# A helical minibinder against a bdelloid FLYWCH-type protein

## The starting design

The target was a FLYWCH-type domain-containing protein from Bdelloidea, possibly just one domain of it, and the binder was an 84-residue minibinder.

Target sequence: MQRLESEKGEPMLGYEGYIYTKERKTEEKIIFRCQNRLCKGRCHTDPSMTIFIKRPTAHCHGPSIDQILVIEFKNKIKARAVISNEPTSTILFSELKSCSLDAAAPLPTMATLQRTIRRQREAPTSIPDELKKQPIKKIEDTTKRL

Starting binder sequence: MSEEKKSKDEEDEEFVKKAEKFGKYLMEFFKAAKEEDETDDESIEEKKEFAFRNIDIAMRRLKDDPEAYRRLKRIKKKLKKFFK

Predicted complex (target, then binder):
Amino acid sequence: MQRLESEKGEPMLGYEGYIYTKERKTEEKIIFRCQNRLCKGRCHTDPSMTIFIKRPTAHCHGPSIDQILVIEFKNKIKARAVISNEPTSTILFSELKSCSLDAAAPLPTMATLQRTIRRQREAPTSIPDELKKQPIKKIEDTTKRL
Amino acid sequence: MSEEKKSKDEEDEEFVKKAEKFGKYLMEFFKAAKEEDETDDESIEEKKEFAFRNIDIAMRRLKDDPEAYRRLKRIKKKLKKFFK
């Protein structure tokens, strides 16, 4: 079960090659629907997205792990962009180093990914520059700090 | 075709396409790093080692498919020119 985020930061779920968007959240569960508007695939999870309360129903289309990998990659670079002033190329290389060839093929163009990072930093929810971490170039071992 | 029944040739073609795209991303990526004045000798060498390690692993996986191997060898040549 993969925790993902939409462009607006809403919870999304990746599971077995399918992507689900939040339809509704209650105190006891999150109701997820397939991202494909024509598909009736549904599932329910606990609020922490750790277990299924209702297991996924059938989809009208095949799974695609590639689309989950792309969203996951985008989520990682956007999260990094929020907490640091690192150049876009530094953020992207850090994530590419941990990326398999399978994950790389479906990625958007380099220009698109750079624009994604820059747009994230221009969003109203970005943290102030004085709170951001130092550029990753100097801390290329940032993954070792985790 | 069912998602569970891919021939070896289809799997090799998918893998080669992924490797070609990955090689293109690395070259565009390193070019962008130069433009941002972020590269030093150690960073360039790390990126070079990463690129060639991955392409060599990919070529080894495809050693029994001469057409696919040749396509990856072409990517490796492009990487060598890029890092000259």

All structures and all effects on binding described here were computed, not measured.

The binder laid its first helix across a largely helical surface of the target. Binder F15, F22, Y25 and F29 followed a hydrophobic strip running from target L101 and A104 to L92, F93, L96 and M110. At one end, binder K18 formed a salt bridge with target D102. At the other, binder E36 hydrogen-bonded to target T88 and S89 and paired with R118. From helix 2, binder E46, K47 and F50 gathered around target F93.

Each design below was built on, and compared with, the best one so far, called the parent.

## The face of helix 1

The first design changed F to H at position 15 and K to L at position 21. F15 had rested on target L101, while K21 had leaned on target A105 and hydrogen-bonded to its backbone. Judged against the parent, the predicted hold on the target was looser, and the pair was dropped. The variant could not be placed with confidence. Leucine cannot make lysine's side-chain hydrogen bond and histidine is more polar than phenylalanine, so either substitution could have contributed.

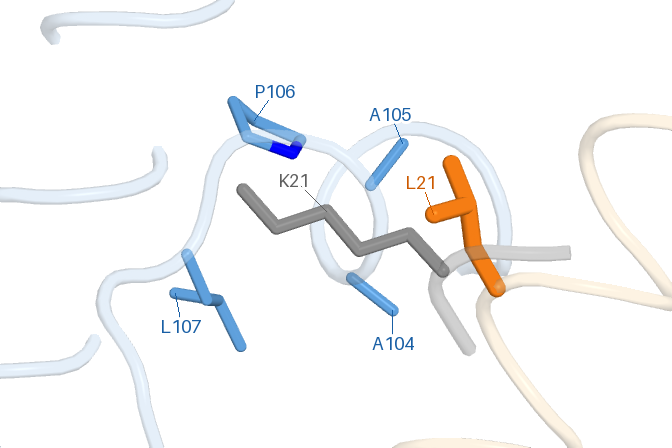
K to L at position 21 near target A104, A105, P106 and L107, with the old side chain gray, the new one orange and target residues blue. Here and below, any dashes link polar atoms that lie close in one sampled model; some don't hold up in repeat predictions, and the text doesn't count them.

The next design combined K to L at position 18 with Y to N at position 25. Besides its salt bridge, K18 had touched target A105. Y25 had lain against target L107 and T109, with a hydrogen bond to the backbone of P108. Binding probably deteriorated, so the parent stayed. No reliable pose emerged. A charge pair and an aromatic contact had been removed together, and their effects could not be separated.

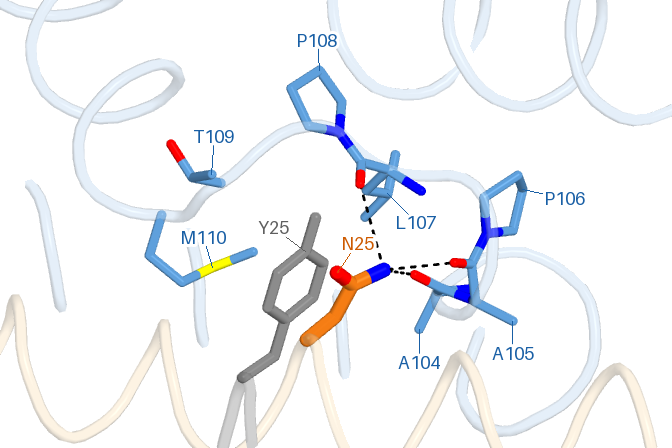
Y to N at position 25, beside the target stretch from A104 to M110.

F to Y at position 29 came with E to Q at position 38. F29 had sat among target S89, L92, F93, L96 and M110, whereas E38, in a loop, had only grazed target S89 and T90. This binder was expected to bind less tightly and was set aside. Its placement was uncertain. A hydroxyl pushed into mostly nonpolar surroundings is a plausible cause, although this design did not isolate it.

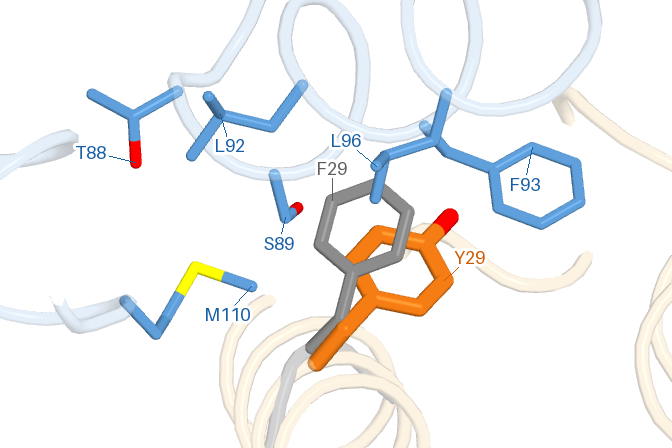
F to Y at position 29, among target T88, S89, L92, F93, L96 and M110.

Another design paired F to V at position 29 with F to N at position 50. The first ring had occupied that same hydrophobic site, and the second had covered target F93, L96 and K97 from helix 2. The modelled grip was weaker than the parent's, and neither substitution was kept. Again there was no trustworthy pose. Shrinking both side chains may have left too little nonpolar surface around target F93.

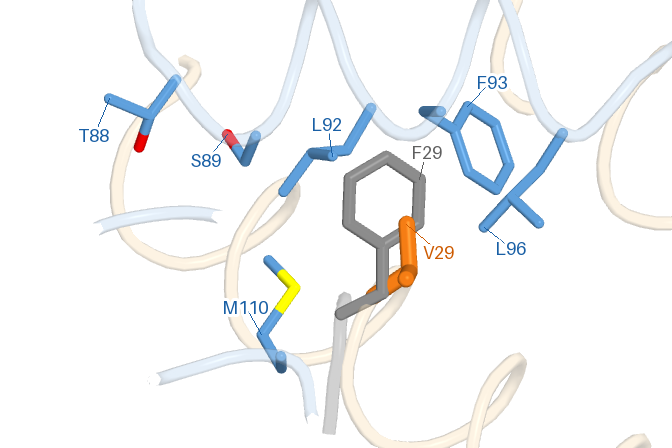
F to V at position 29, with target S89, L92, F93, L96 and M110 around it.

## The end of helix 1 and the adjoining loop

A to L at position 32 replaced a methyl group that had hardly reached target M110 and Q114. Binding probably improved, and this design became the parent. L32 settled against target T88, S89 and Q114, suggesting that it filled space alanine had left empty. Nearby, binder E36 gained packing against target P87 and T88 but gave up its salt bridge with R118, and binder F30 lost touch with target F93.

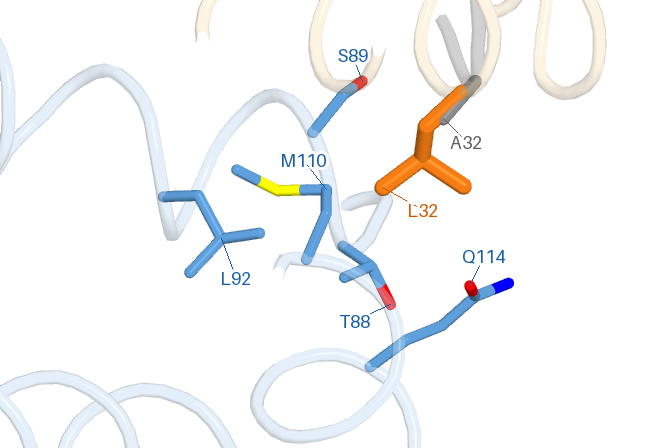
A to L at position 32, facing target T88, S89, L92, M110 and Q114.

D to S at position 40 altered a loop residue that had only brushed target K137. The binder was expected to bind about as tightly, and D40 was retained. Serine made no lasting contact with the target, which suggested that this position contributed little to the interface.

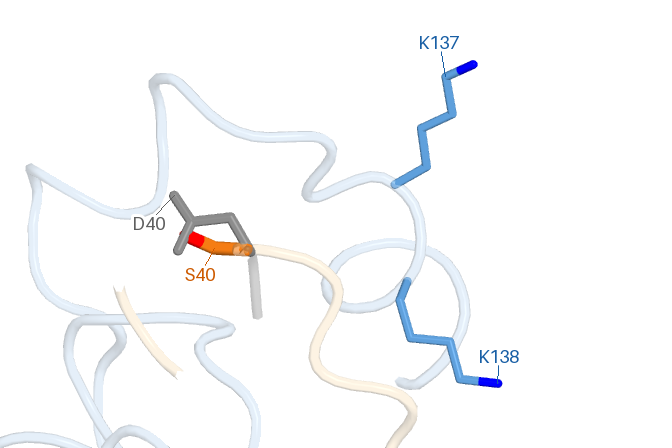
D to S at position 40, near target K137 and K138.

E to D at position 36 shortened a side chain that had packed against target P87 and T88, hydrogen-bonding to the backbone of T88 and S89 and to the S89 side chain. Relative to the parent, the predicted hold was looser, so glutamate stayed. D36 still touched target P87 and bonded to the S89 side chain, but the backbone bonds disappeared, and binder L32 lost contact with target T88. Backbone NH groups at the start of a helix are good partners for a carboxylate, and aspartate was probably too short to reach them.

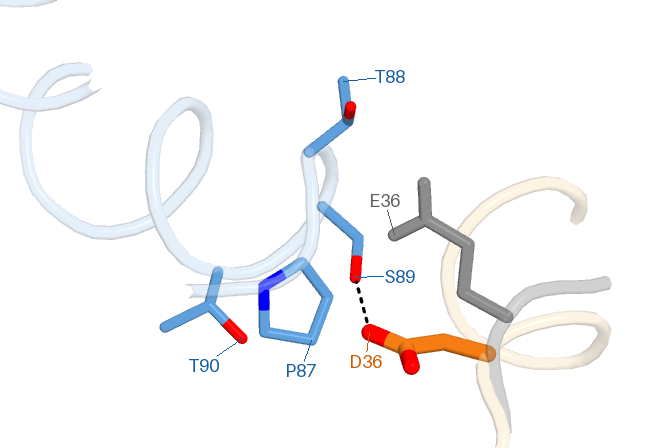
E to D at position 36, beside target P87, T88, S89 and T90.

E to A at position 36 cut the same side chain, the partner of target P87, T88 and S89, down to a methyl group. Predicted binding deteriorated sharply, and the substitution was discarded. The variant had no dependable pose. Alanine offers no side-chain hydrogen bonds, which could explain why it cost more than aspartate.

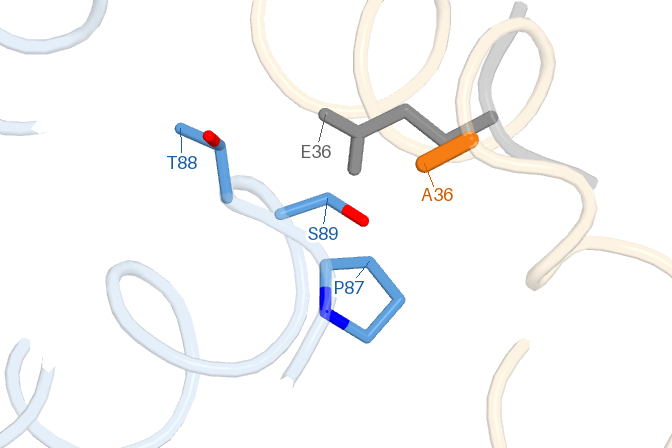
E to A at position 36, laid onto the parent's pose next to target P87, T88 and S89.

E to K at position 36 put a positive charge where glutamate had met target T88 and S89. The binder was expected to bind far less tightly, and E36 again remained. No convincing placement was found. Lysine has the length but cannot accept hydrogen bonds from backbone NH groups, and it may also have been repelled by target R118. Together, the substitutions here pointed to a need for both an acceptor and enough reach.

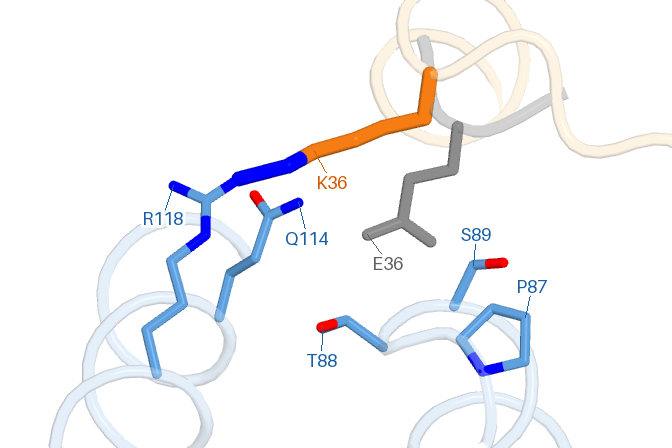
E to K at position 36, with target P87, T88, S89, Q114 and R118.

## The hydrophobic strip and its edges

F to I at position 29 replaced a ring that, in this parent, had touched target S89, F93 and M110. The computed hold on the target was much firmer, and this design became the parent. I29 kept those contacts and added target L92. Further along the helix, binder F22 reached target L96, and binder K21 and Y25 hydrogen-bonded to the backbone of target L107, although Y25 left T109. The branched side chain probably fitted better than a flat ring and let the helix seat more snugly. Valine, tried earlier, is smaller still, but it had been tested only alongside the loss of F50.

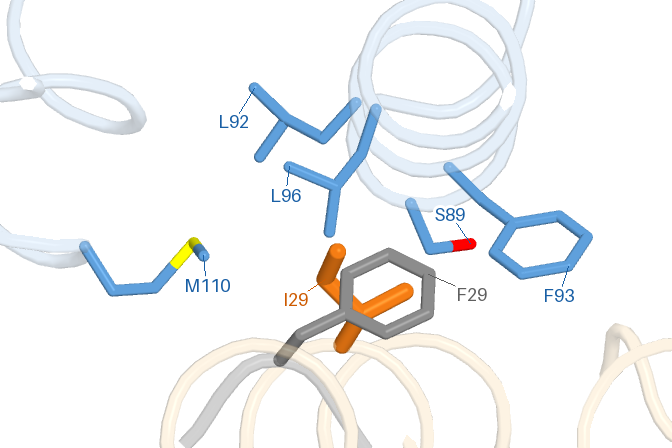
F to I at position 29, among target S89, L92, F93, L96 and M110.

F to S at position 15 was combined with Y to V at position 25. F15 had touched target L101. Y25 had packed against target L107 and M110 and bonded to the backbone of L107 and P108. Binding probably persisted unchanged, and the parent was kept. S15 had no stable contact, and V25 only skimmed target L96, A104 and M110. Binder F50 gained contact with target L96 as F22 lost it. Neither replaced ring seemed essential in this background, though opposing effects could have cancelled.

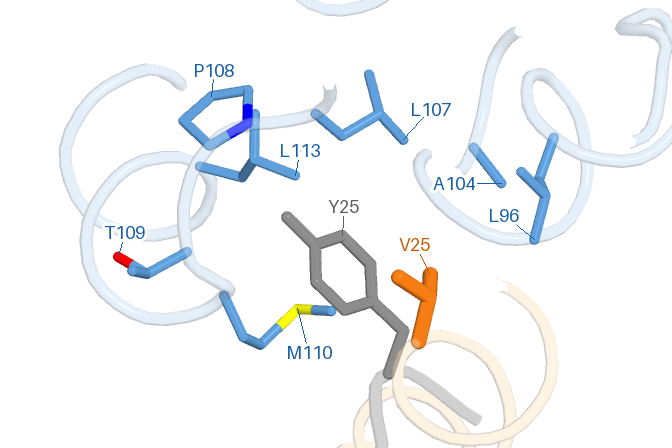
Y to V at position 25, near target L96, A104, L107, P108, M110 and L113.

F to Y at position 22 added a hydroxyl to a ring that had lain on target L96, L101 and A104. The binder was expected to bind just as tightly, so the parent stood. Y22 preserved the packing and hydrogen-bonded to the backbone of target L96 and C99, while binder K18 gained contact with target L101. The new bonds may only have repaid the cost of taking the hydroxyl out of water.

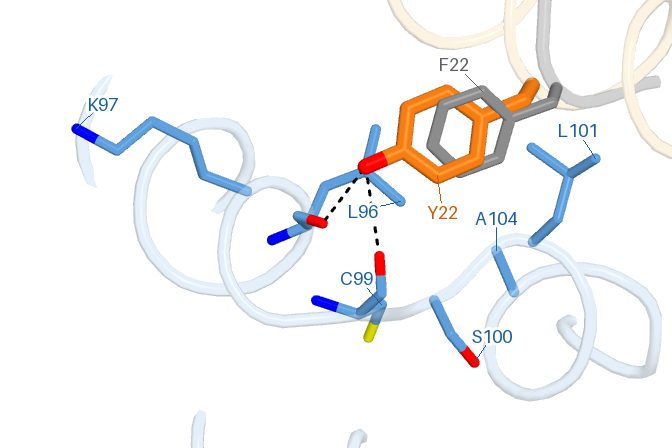
F to Y at position 22, beside target L96, K97, C99, S100, L101 and A104.

E to Q at position 38 was then made alone. In this parent, E38 had touched target P87 and formed a salt bridge with K137. The predicted hold was neither firmer nor looser, and glutamate stayed. Q38 kept the P87 contact without the salt bridge, so that charge pair appeared to be worth little. This also made tyrosine at position 29 the likelier cause of the earlier paired loss, although the parents differed.

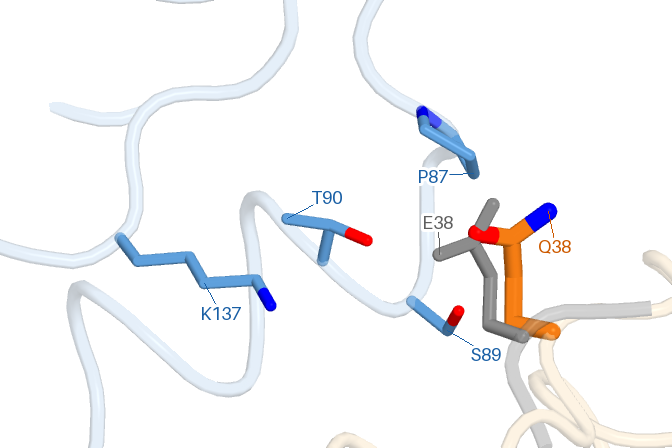
E to Q at position 38, near target P87, S89, T90 and K137.

F to Y at position 22 returned together with Y to D at position 25. F22 had covered target L96, L101 and A104, and Y25 had contacted target L107, P108 and M110. Binding probably improved, and both substitutions passed into the new parent. Y22 kept the ring's packing and bonded to the backbone of target L96, while D25 touched only target M110. Binder K21 moved a backbone hydrogen bond from target A105 to A104, and binder F30 regained target F93. Since Y22 alone had been neutral, the gain presumably came from position 25 or from the combination. The contacts did not clearly explain it.

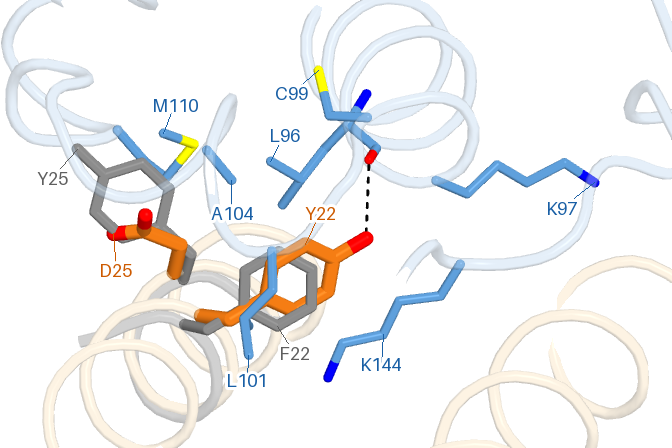
F to Y at position 22 and Y to D at position 25, with target L96, K97, C99, L101, A104, M110 and K144.

L to P at position 26 replaced a residue in the middle of helix 1 that had packed against target F93 and L96. The binder was expected to bind much less tightly, and leucine was retained. The complex could not be modelled with confidence. Proline lacks the backbone NH that a helix needs, so it probably distorted the main binding helix as well as removing a hydrophobic contact.

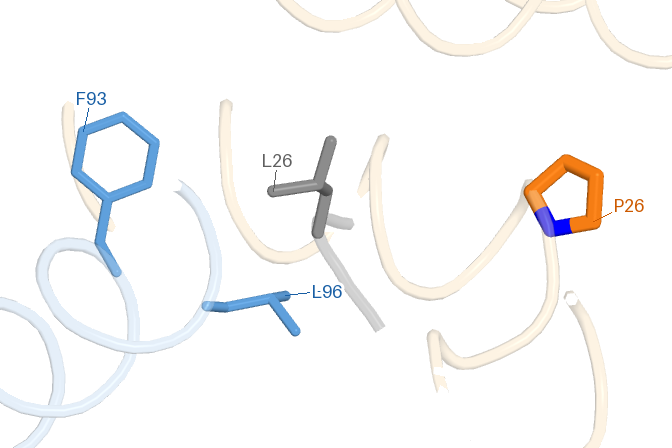
L to P at position 26, laid onto the parent's pose beside target F93 and L96.

D to L at position 25 exchanged the acid resting on target M110 for a nonpolar side chain. Against the parent, the modelled hold was about the same, and D25 stayed. L25 packed on target L96 and L107, binder Y22 picked up target C99, and the bond from binder K21 shifted back from target A104 to A105. With such different side chains performing alike, the earlier gain was unlikely to have depended on aspartate's charge.

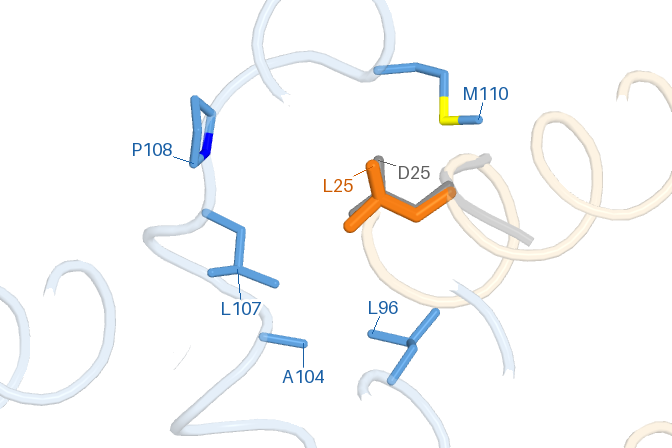
D to L at position 25, among target L96, A104, L107, P108 and M110.

E to T at position 28 changed another residue that had leaned on target M110. Binding probably remained as it was, and the parent was kept. T28 made the same contact, which apparently needed neither glutamate's charge nor its length.

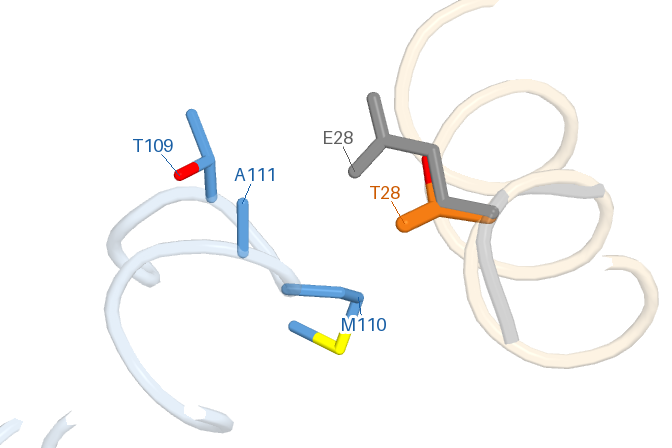
E to T at position 28, next to target T109, M110 and A111.

## The resulting interface

The best design carried F to Y at position 22, Y to D at position 25, F to I at position 29 and A to L at position 32. It had a confidently modelled interface and was predicted to bind far better than the starting design.

Final binder sequence: MSEEKKSKDEEDEEFVKKAEKYGKDLMEIFKLAKEEDETDDESIEEKKEFAFRNIDIAMRRLKDDPEAYRRLKRIKKKLKKFFK

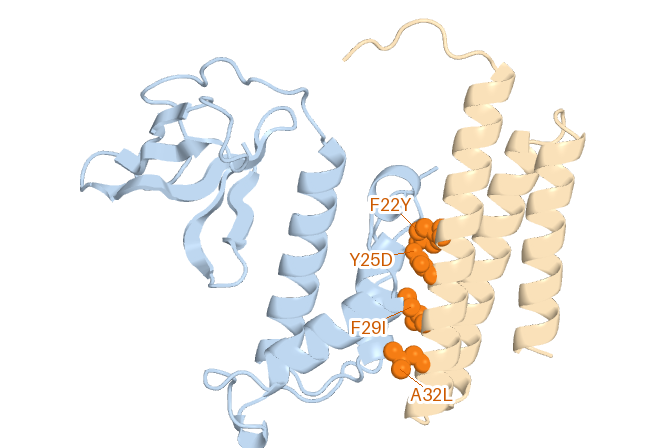
The final complex, with the target pale blue, the binder pale orange and the side chains that differ from the start as orange spheres.

The predictions favored an unbroken helix with well-fitted nonpolar side chains over target L92, F93, L96 and M110. Isoleucine suited binder position 29, supported by L26 and, from helix 2, F50. Leucine outperformed alanine at position 32, against target T88, S89 and Q114. Position 36 called for glutamate, whose carboxylate could reach the backbone of target T88 and S89.

Either phenylalanine or tyrosine served at position 22, over target L96, L101 and A104. With Y22 present, aspartate was favored over tyrosine at position 25, and leucine did about as well as aspartate. Positions 28, 38 and 40 tolerated the neutral polar replacements tried.

The predictions argued against proline at position 26 and against shortening, removing or reversing the acid at position 36. More tentatively, because the evidence came from paired substitutions, they discouraged tyrosine at position 29 and the replacement of binder K18, K21 or F50.